The target is a VOC domain-containing protein, of the vicinal oxygen chelate family, and the sequence used here may be just one domain of it. Its binding site lay mostly on beta strands and their connecting loops, with a helical stretch at one side, and mixed hydrophobic with charged side chains.

Target sequence: MSLLNALEVVTLFVDEIDGAKAFYQKVFDPEVVYQDEVSCVLKFDGAMINLLHASQAPELVEPLPVAPVNSGARVLLTIKVADVDAVCASLEGRGVRLLNGPIDRPWGRRTAAFADPSGHVWEIAQELR

Starting design, an 81-residue minibinder: RRLFTIDPDSLDDEDEEEIVKPFALRLMARIIRRLEASGANPEAIERLRAIAERFGRAPPNPDDFRRAREELEREYRAALQ

Folding the sequences together gives this model.
């Protein structure tokens, strides 16, 4: 078994911490386990999401630059759900705009996607059959 | 205004406390760097380093986050004088 097999924290760089926190609370209603001026840590099952103000990102990823918000999608985070259509209706009722879906995919899932205010893309996915 | 908040009831065990602890330590490091750059009293900066070191070395304990915040806020205000 690999020594690198337990994802602990996914850090998402955000441009405005309070707005990002509000979006994640609206969408996921997670427990907020830690917060300071530049960081908001959200508890998910099996991992934590750290919303980190982008000003704090360069020291973490140097020598690579930190991508601006309009750089397009390079990461997709998937959450398995029991009923994608019900979740989509709920999200739209809360003002979350879908990027695509819900749609049946040829790989046996029904999926929909949306983005947070900083452009991080989430997918909700249901096993078909 | 508090420098950080934490909900210790949301942390299920010592492993989760160890996951969250580095975020508070990074805040402490950031505060110290800010004070050094502004020319704050070196003795005040050393007291802040001692708080960070003590907090970092302590085994996981729900009260450690609250106590560290209180000590840090007190010493940070004193260093700004």

Every structure and outcome below was computed, with nothing measured experimentally. At the start, a short binder strand paired with the target backbone at Val33 and Gln35, while the binder's first helix lay across target Tyr34, Val41 and Met48 and reached toward Asp36 and Glu59. Each candidate was compared with the baseline, the best design up to that point. Substitutions always refer to the binder.

The first candidate changed Asp7 to Asn and Leu27 to Asn. Asp7 had made a backbone hydrogen bond with target Val33, and Leu27 had rested against target Asp36. The predicted effect was positive, and this became the baseline. Both asparagines kept those contacts, while binder Arg30 left target Asp36 for Glu37 and Val38. Shedding a negative charge near an acidic surface may have helped, as may placing an amide beside a carboxylate.

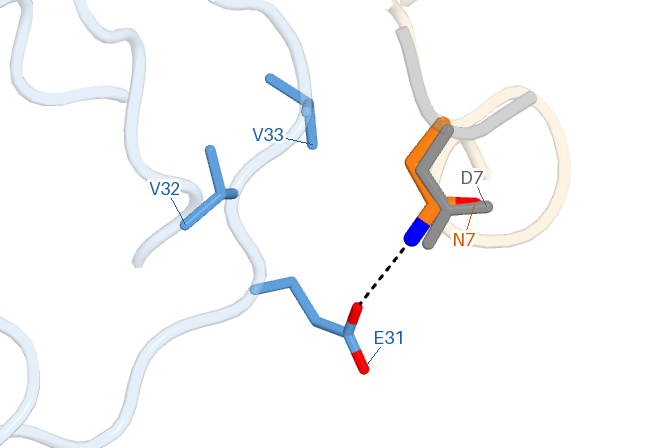
Asp7 to Asn near target Glu31, Val32 and Val33, with the old side chain in gray, the new in orange and target residues in blue. These views use one predicted model apiece and draw its polar contacts as dashes; only those that persist from model to model count as bonds in the text.

Next came Arg30 to Gln, at a helix position that had formed a salt bridge with target Glu37 and leaned on Val38. The modelled interaction got weaker, so arginine stayed. Glutamine hydrogen-bonded to target Gln56 instead, and binder Ala24 lost touch with target Tyr34. A neutral hydrogen bond was probably a poor exchange for arginine's charge and reach.

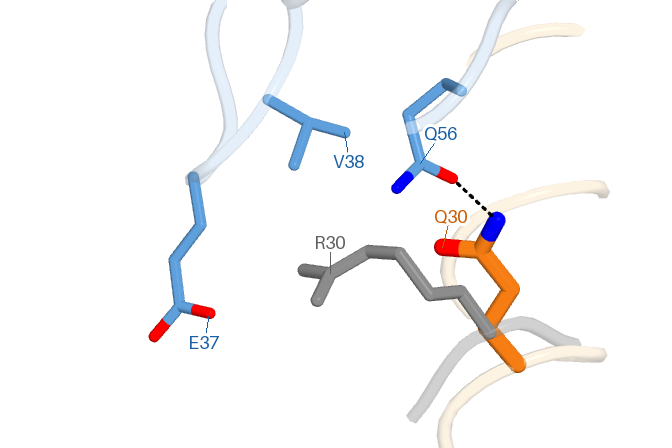
Arg30 to Gln, with target Glu37, Val38 and Gln56.

Arg30 to Asp altered that same salt-bridging residue, together with Leu3 to Asn in a loop that had only grazed target Asp36 and Glu37. The pair was predicted to be very harmful and was dropped. No reliable bound arrangement emerged. Repulsion between the new aspartate and target Glu37 is plausible, though the loop substitution may have contributed.

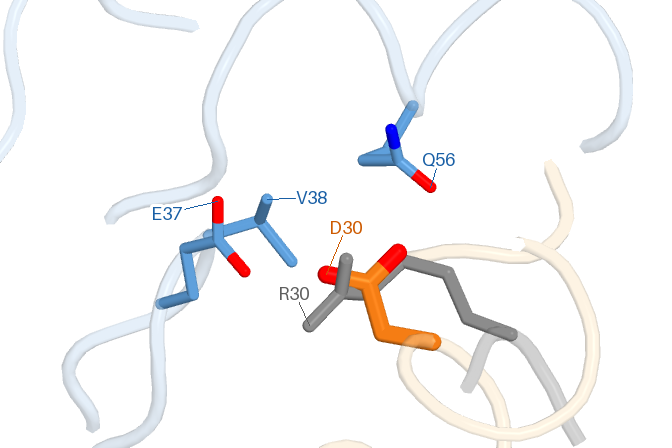
Arg30 to Asp, overlaid on the earlier design's pose, with target Glu37, Val38 and Gln56.

Ser10 to Ala and Asp12 to Arg lay in the loop after the binder's strand. Ser10 had touched target Glu31 and hydrogen-bonded through its backbone to Lys43, with which Asp12 had formed a salt bridge. Together they were predicted to boost binding, and both were carried forward. Ala10 kept the earlier contacts and added target Val33, whereas Arg12 put a positive charge close to Lys43. The extra packing, or a better match to the target's overall negative charge, may have outweighed that local repulsion.

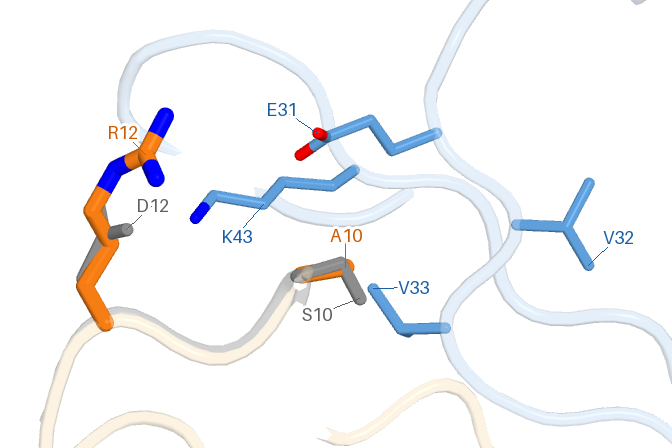
Ser10 to Ala and Asp12 to Arg, with target Glu31, Val32, Val33 and Lys43.

Glu16 to Ile was then combined with Arg30 to Lys. Glu16 had paired with target Lys43 and lain against Met48, while Arg30 had engaged target Glu37 and Val38. The predicted effect was strongly negative, and neither was kept. The binder could not be placed with confidence. Isoleucine removed the remaining salt bridge to Lys43, and lysine lacks arginine's broad hydrogen-bonding tip, so either could have been responsible.

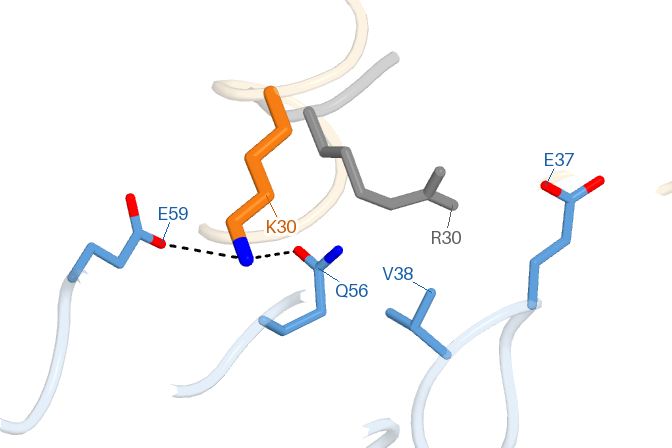
Arg30 to Lys, with target Glu37, Val38, Gln56 and Glu59.

In the binder's strand, Ile6 to Val shortened a side chain that had just brushed target Val33 and Tyr34. This was predicted to be harmless but brought no gain, leaving the baseline unchanged. Valine settled against Tyr34. Both residues are beta-branched and suit strands, which may explain the tolerance.

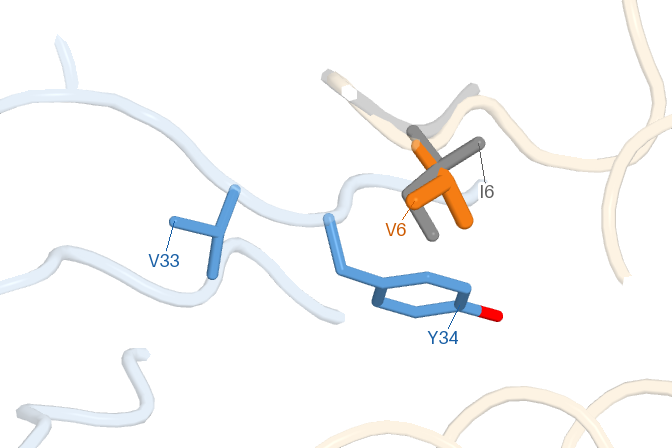
Ile6 to Val, with target Val33 and Tyr34.

The next candidate carried Val20 to Met and Arg26 to Lys. Val20 had sat against target Tyr34 and Met48. Arg26 had bonded to the backbone of target Gln56, formed a salt bridge with Glu59 and touched Leu60. The modelled interaction became much weaker, and the pair was discarded. Met20 reached target Val33, Val41 and Met48 but left Tyr34, and Lys26 retained only a glancing contact with Leu60. Binder residues 19, 23 and 24 also lost packing, suggesting that the helix had been unseated.

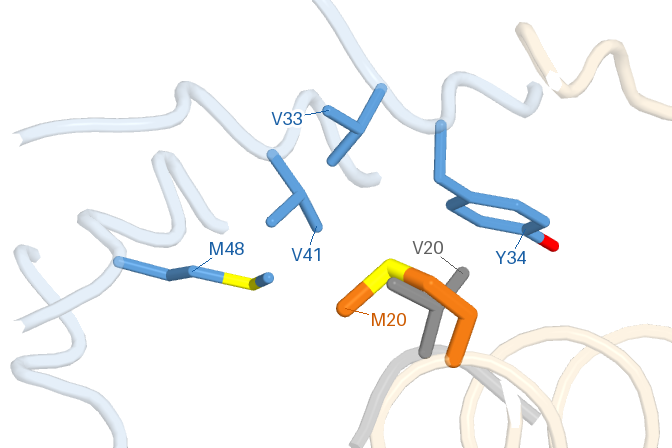
Val20 to Met, with target Val33, Tyr34, Val41 and Met48.

Arg26 to Met and Asn27 to Met replaced neighbours that had contacted the target's Gln56 to Leu60 stretch and its Asp36, respectively. They were predicted to diminish binding sharply and were set aside. The complex had no dependable geometry. Methionine offers neither a charge nor a side-chain hydrogen-bond donor, so it probably matched this acidic region poorly at one or both positions.

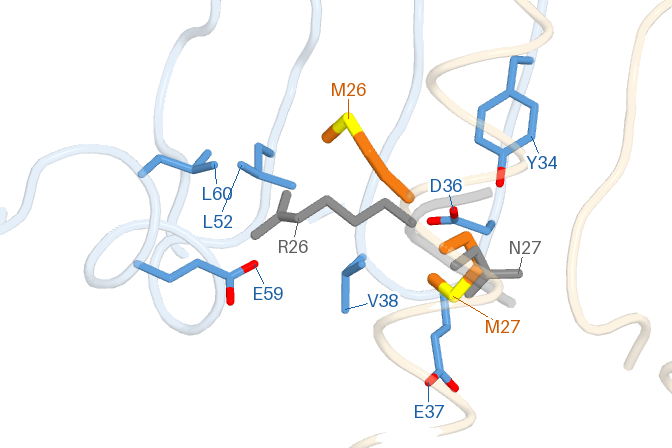
Arg26 to Met and Asn27 to Met, with target Tyr34, Asp36, Glu37, Val38, Leu52, Glu59 and Leu60.

Val20 to Ala, made alone, trimmed the side chain nestled against target Tyr34 and Met48. The predicted harm was large, and valine remained. Alanine lost both contacts and scarcely reached target Val33. Taken with the methionine candidate, this suggests a space that needs filling with a compact, branched side chain.

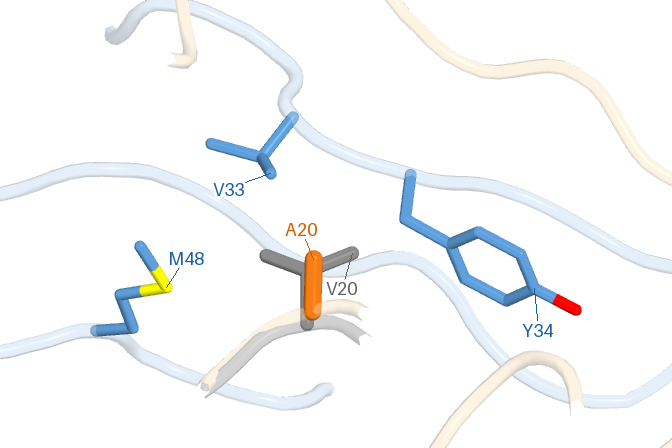
Val20 to Ala, with target Val33, Tyr34 and Met48.

Phe23 to Val came with Arg34 to Leu. Phe23 had spread over target Val9, Tyr34, Val41 and Asn50, with a backbone hydrogen bond to Tyr34, and binder Arg34 had paired with target Glu37. Predicted binding fell steeply, so both were rejected. Val23 touched only Tyr34 and Val41, Leu34 made no lasting contact, and binder Arg26 lost its partners. Reduced hydrophobic coverage and the missing salt bridges probably shared the cost.

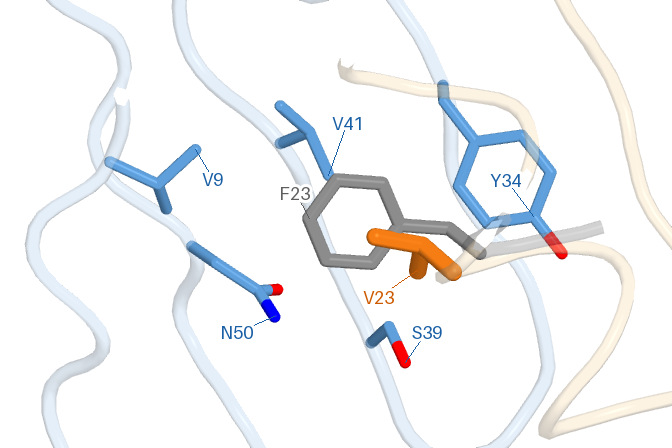
Phe23 to Val, with target Val9, Tyr34, Ser39, Val41 and Asn50.

Ile6 to Leu and Ile19 to Met followed. Ile6 had lightly touched target Val33 and Tyr34, and Ile19 had lain against target Glu8 and Met48. The predicted effect was negative, and the baseline stood. Leu6 met Tyr34 and Met19 kept isoleucine's partners, yet binder Arg26 again lost target Gln56, Glu59 and Leu60. A small shift of the helix could account for this, since the local contacts did not.

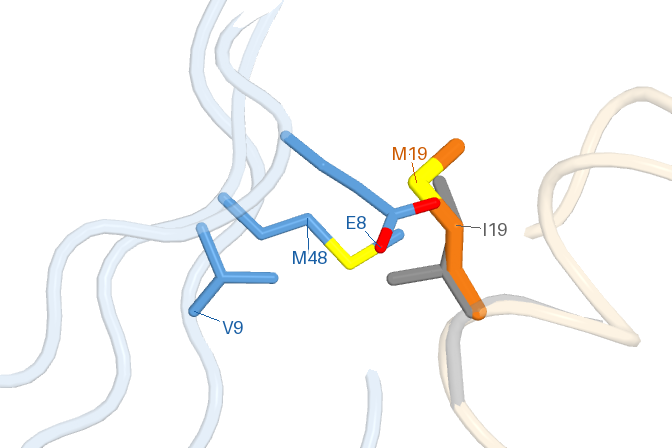
Ile19 to Met, with target Glu8, Val9 and Met48.

Another candidate made Leu3 to Phe, at the fringe of target Asp36 and Glu37, and Ala24 to Trp, where alanine had touched target Tyr34. The modelled interaction weakened greatly, and neither was retained. Phe3 only skimmed Asp36, while Trp24 still touched Tyr34. Tryptophan may have been too bulky, but the contacts gave no clear explanation.

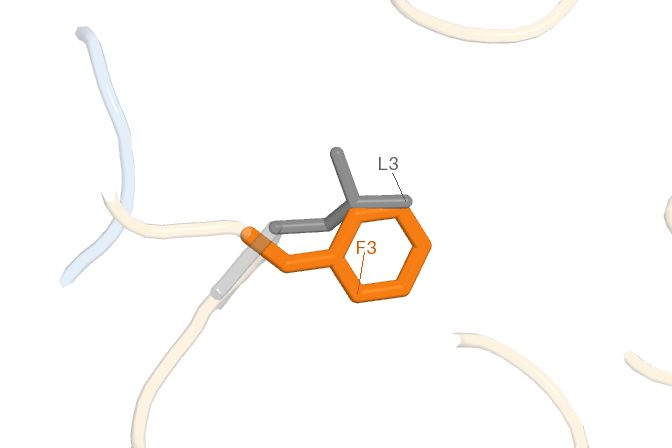
Leu3 to Phe, with no target residue close enough to be drawn.

Ala24 to Val revisited that contact with target Tyr34, alongside Glu17 to Arg, where there had been no steady target contact. The combination was predicted to be helpful and became the baseline. Val24 stayed against Tyr34, and Arg17 likewise found no partner. A modest enlargement may have improved the fit where tryptophan had not, or the charge reversal may have favored the acidic target from a distance.

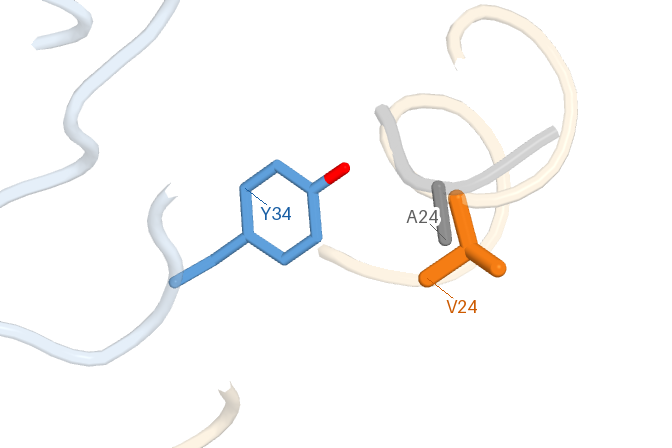
Ala24 to Val, with target Tyr34.

Back in the loop, Ala10 to Phe accompanied Leu11 to Trp. Both old residues had touched target Val33, and Ala10 had also contacted Glu31 and Lys43. The predicted effect was severely negative, so the loop stayed as it was. Phe10 kept only Val33, Trp11 had no steady partner, and binder Val20 lost target Met48. Although binder Asn7 gained a hydrogen bond to target Glu31, the added bulk apparently disturbed the loop's fit.

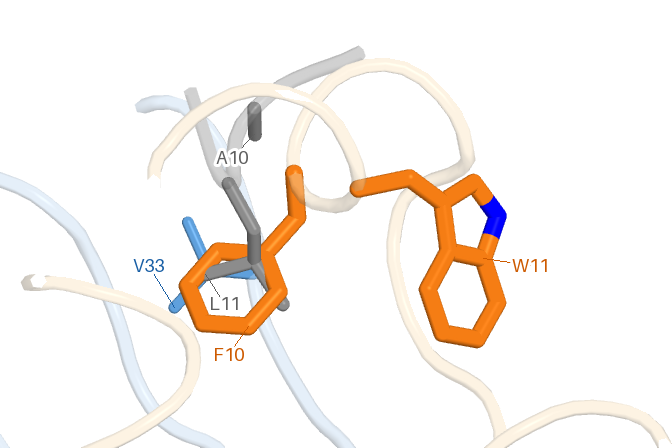
Ala10 to Phe and Leu11 to Trp near target Val33, with the old binder overlaid on the new pose.

Phe23 to Gln, on its own, replaced the ring that covered target Val9, Tyr34, Val41 and Asn50. It was predicted to diminish binding and was not kept. Glutamine held only Tyr34, including the backbone hydrogen bond, and binder Arg30 switched from target Glu37 to Asp36. Like valine, it covered less of the patch, pointing to a need for a broad hydrophobic face.

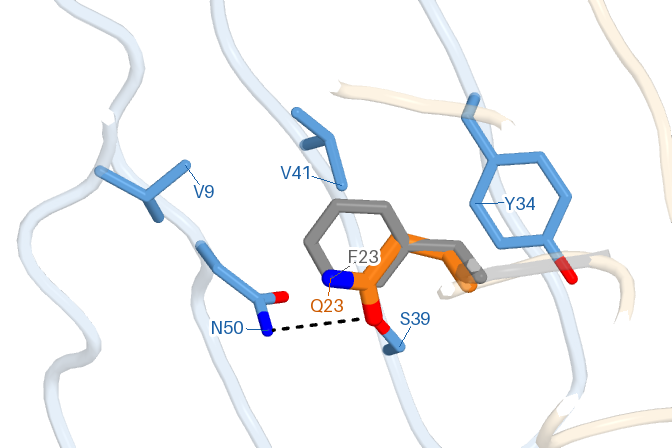
Phe23 to Gln, with target Val9, Tyr34, Ser39, Val41 and Asn50.

Ile6 to Val then returned on the newer baseline, in which Ile6 rested against target Tyr34. This time the modelled interaction got stronger, and the substitution was carried forward. Valine kept that contact, and binder Asn27 gained a hydrogen bond to target Asp36. With binder Val24 now also against Tyr34, the smaller residue may have fitted better. A substitution's effect can depend on what has changed around it.

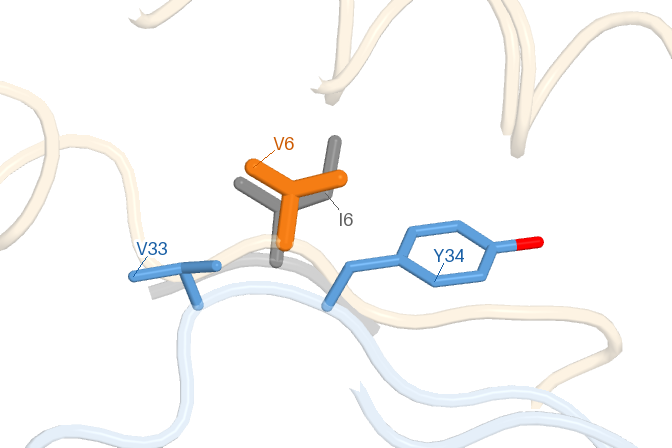
Ile6 to Val, with target Val33 and Tyr34.

Asn61 to Thr, in a loop, and Glu75 to Asn, in the third helix, changed residues without steady target contacts. The predicted effect was neutral, and they were not adopted. Neither replacement engaged the target, which probably explains the indifference.

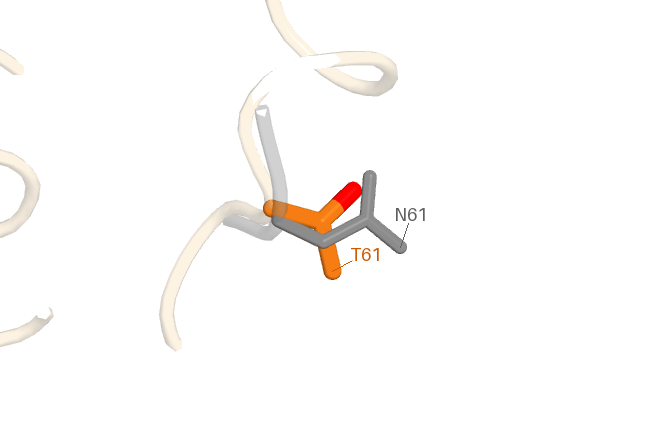
Asn61 to Thr, with no target residue near enough to show.

Ile31 to Val shortened a residue of the binder's first helix that also had no regular target partner. Predicted binding was essentially unchanged, as was the baseline. Valine made no steady contact either, and binder Asn27 lost its packing against target Asp36 at no evident cost.

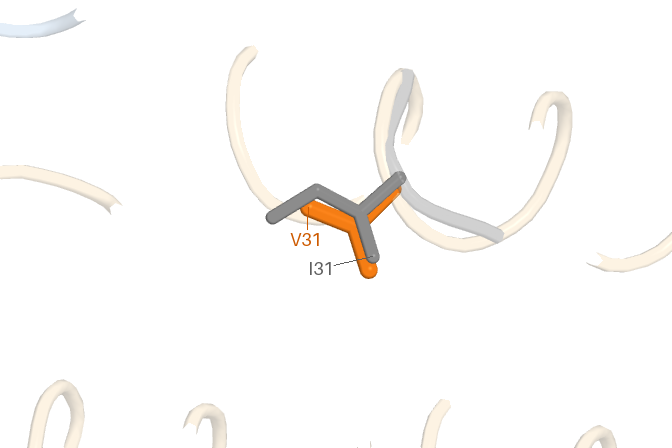
Ile31 to Val, with no target residue within drawing range.

The best design overall was therefore the one completed by Ile6 to Val, which also carried Asn7, Ala10, Arg12, Arg17, Val24 and Asn27. Its interface was modelled with confidence, and its predicted binding was far stronger than the starting design's.

Final sequence: RRLFTVNPDALRDEDEREIVKPFVLRNMARIIRRLEASGANPEAIERLRAIAERFGRAPPNPDDFRRAREELEREYRAALQ

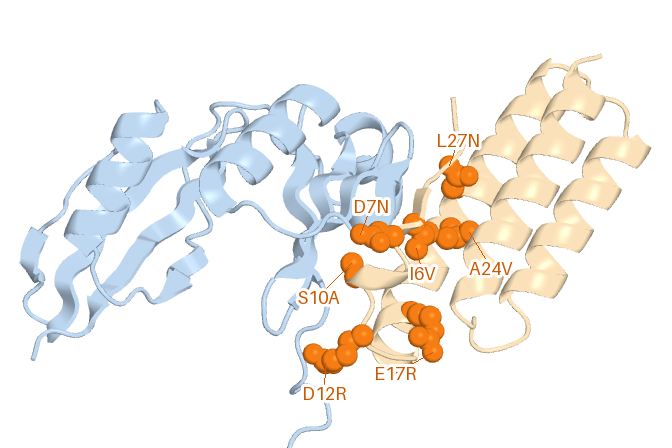
The whole final complex, with the target in pale blue, the binder in pale orange and side chains that differ from the start as orange spheres.

The predictions favor a binder that pairs its backbone with target Val33 and Gln35 and surrounds target Tyr34 with well-sized hydrophobic side chains. In the binder, that meant phenylalanine at 23, compact valines at 6, 20 and 24, Phe4 alongside, and Ile19 against target Met48. Around this core they favor complementary polar groups: binder Glu16 for target Lys43, Asn27 for target Asp36, arginines at 30 and 34 for target Glu37, and Arg33 for target Glu59. Binder Arg26 also seems worth keeping, although it had no steady contact in the final model.

The clearest things to avoid, each tested alone, are alanine at binder position 20 and glutamine at 23 or 30. With less certainty, because the substitutions came in pairs, the predictions also disfavor large aromatics at 3, 10, 11 and 24, lysine in place of arginine at 26 or 30, and a negative charge facing the target's acidic loop.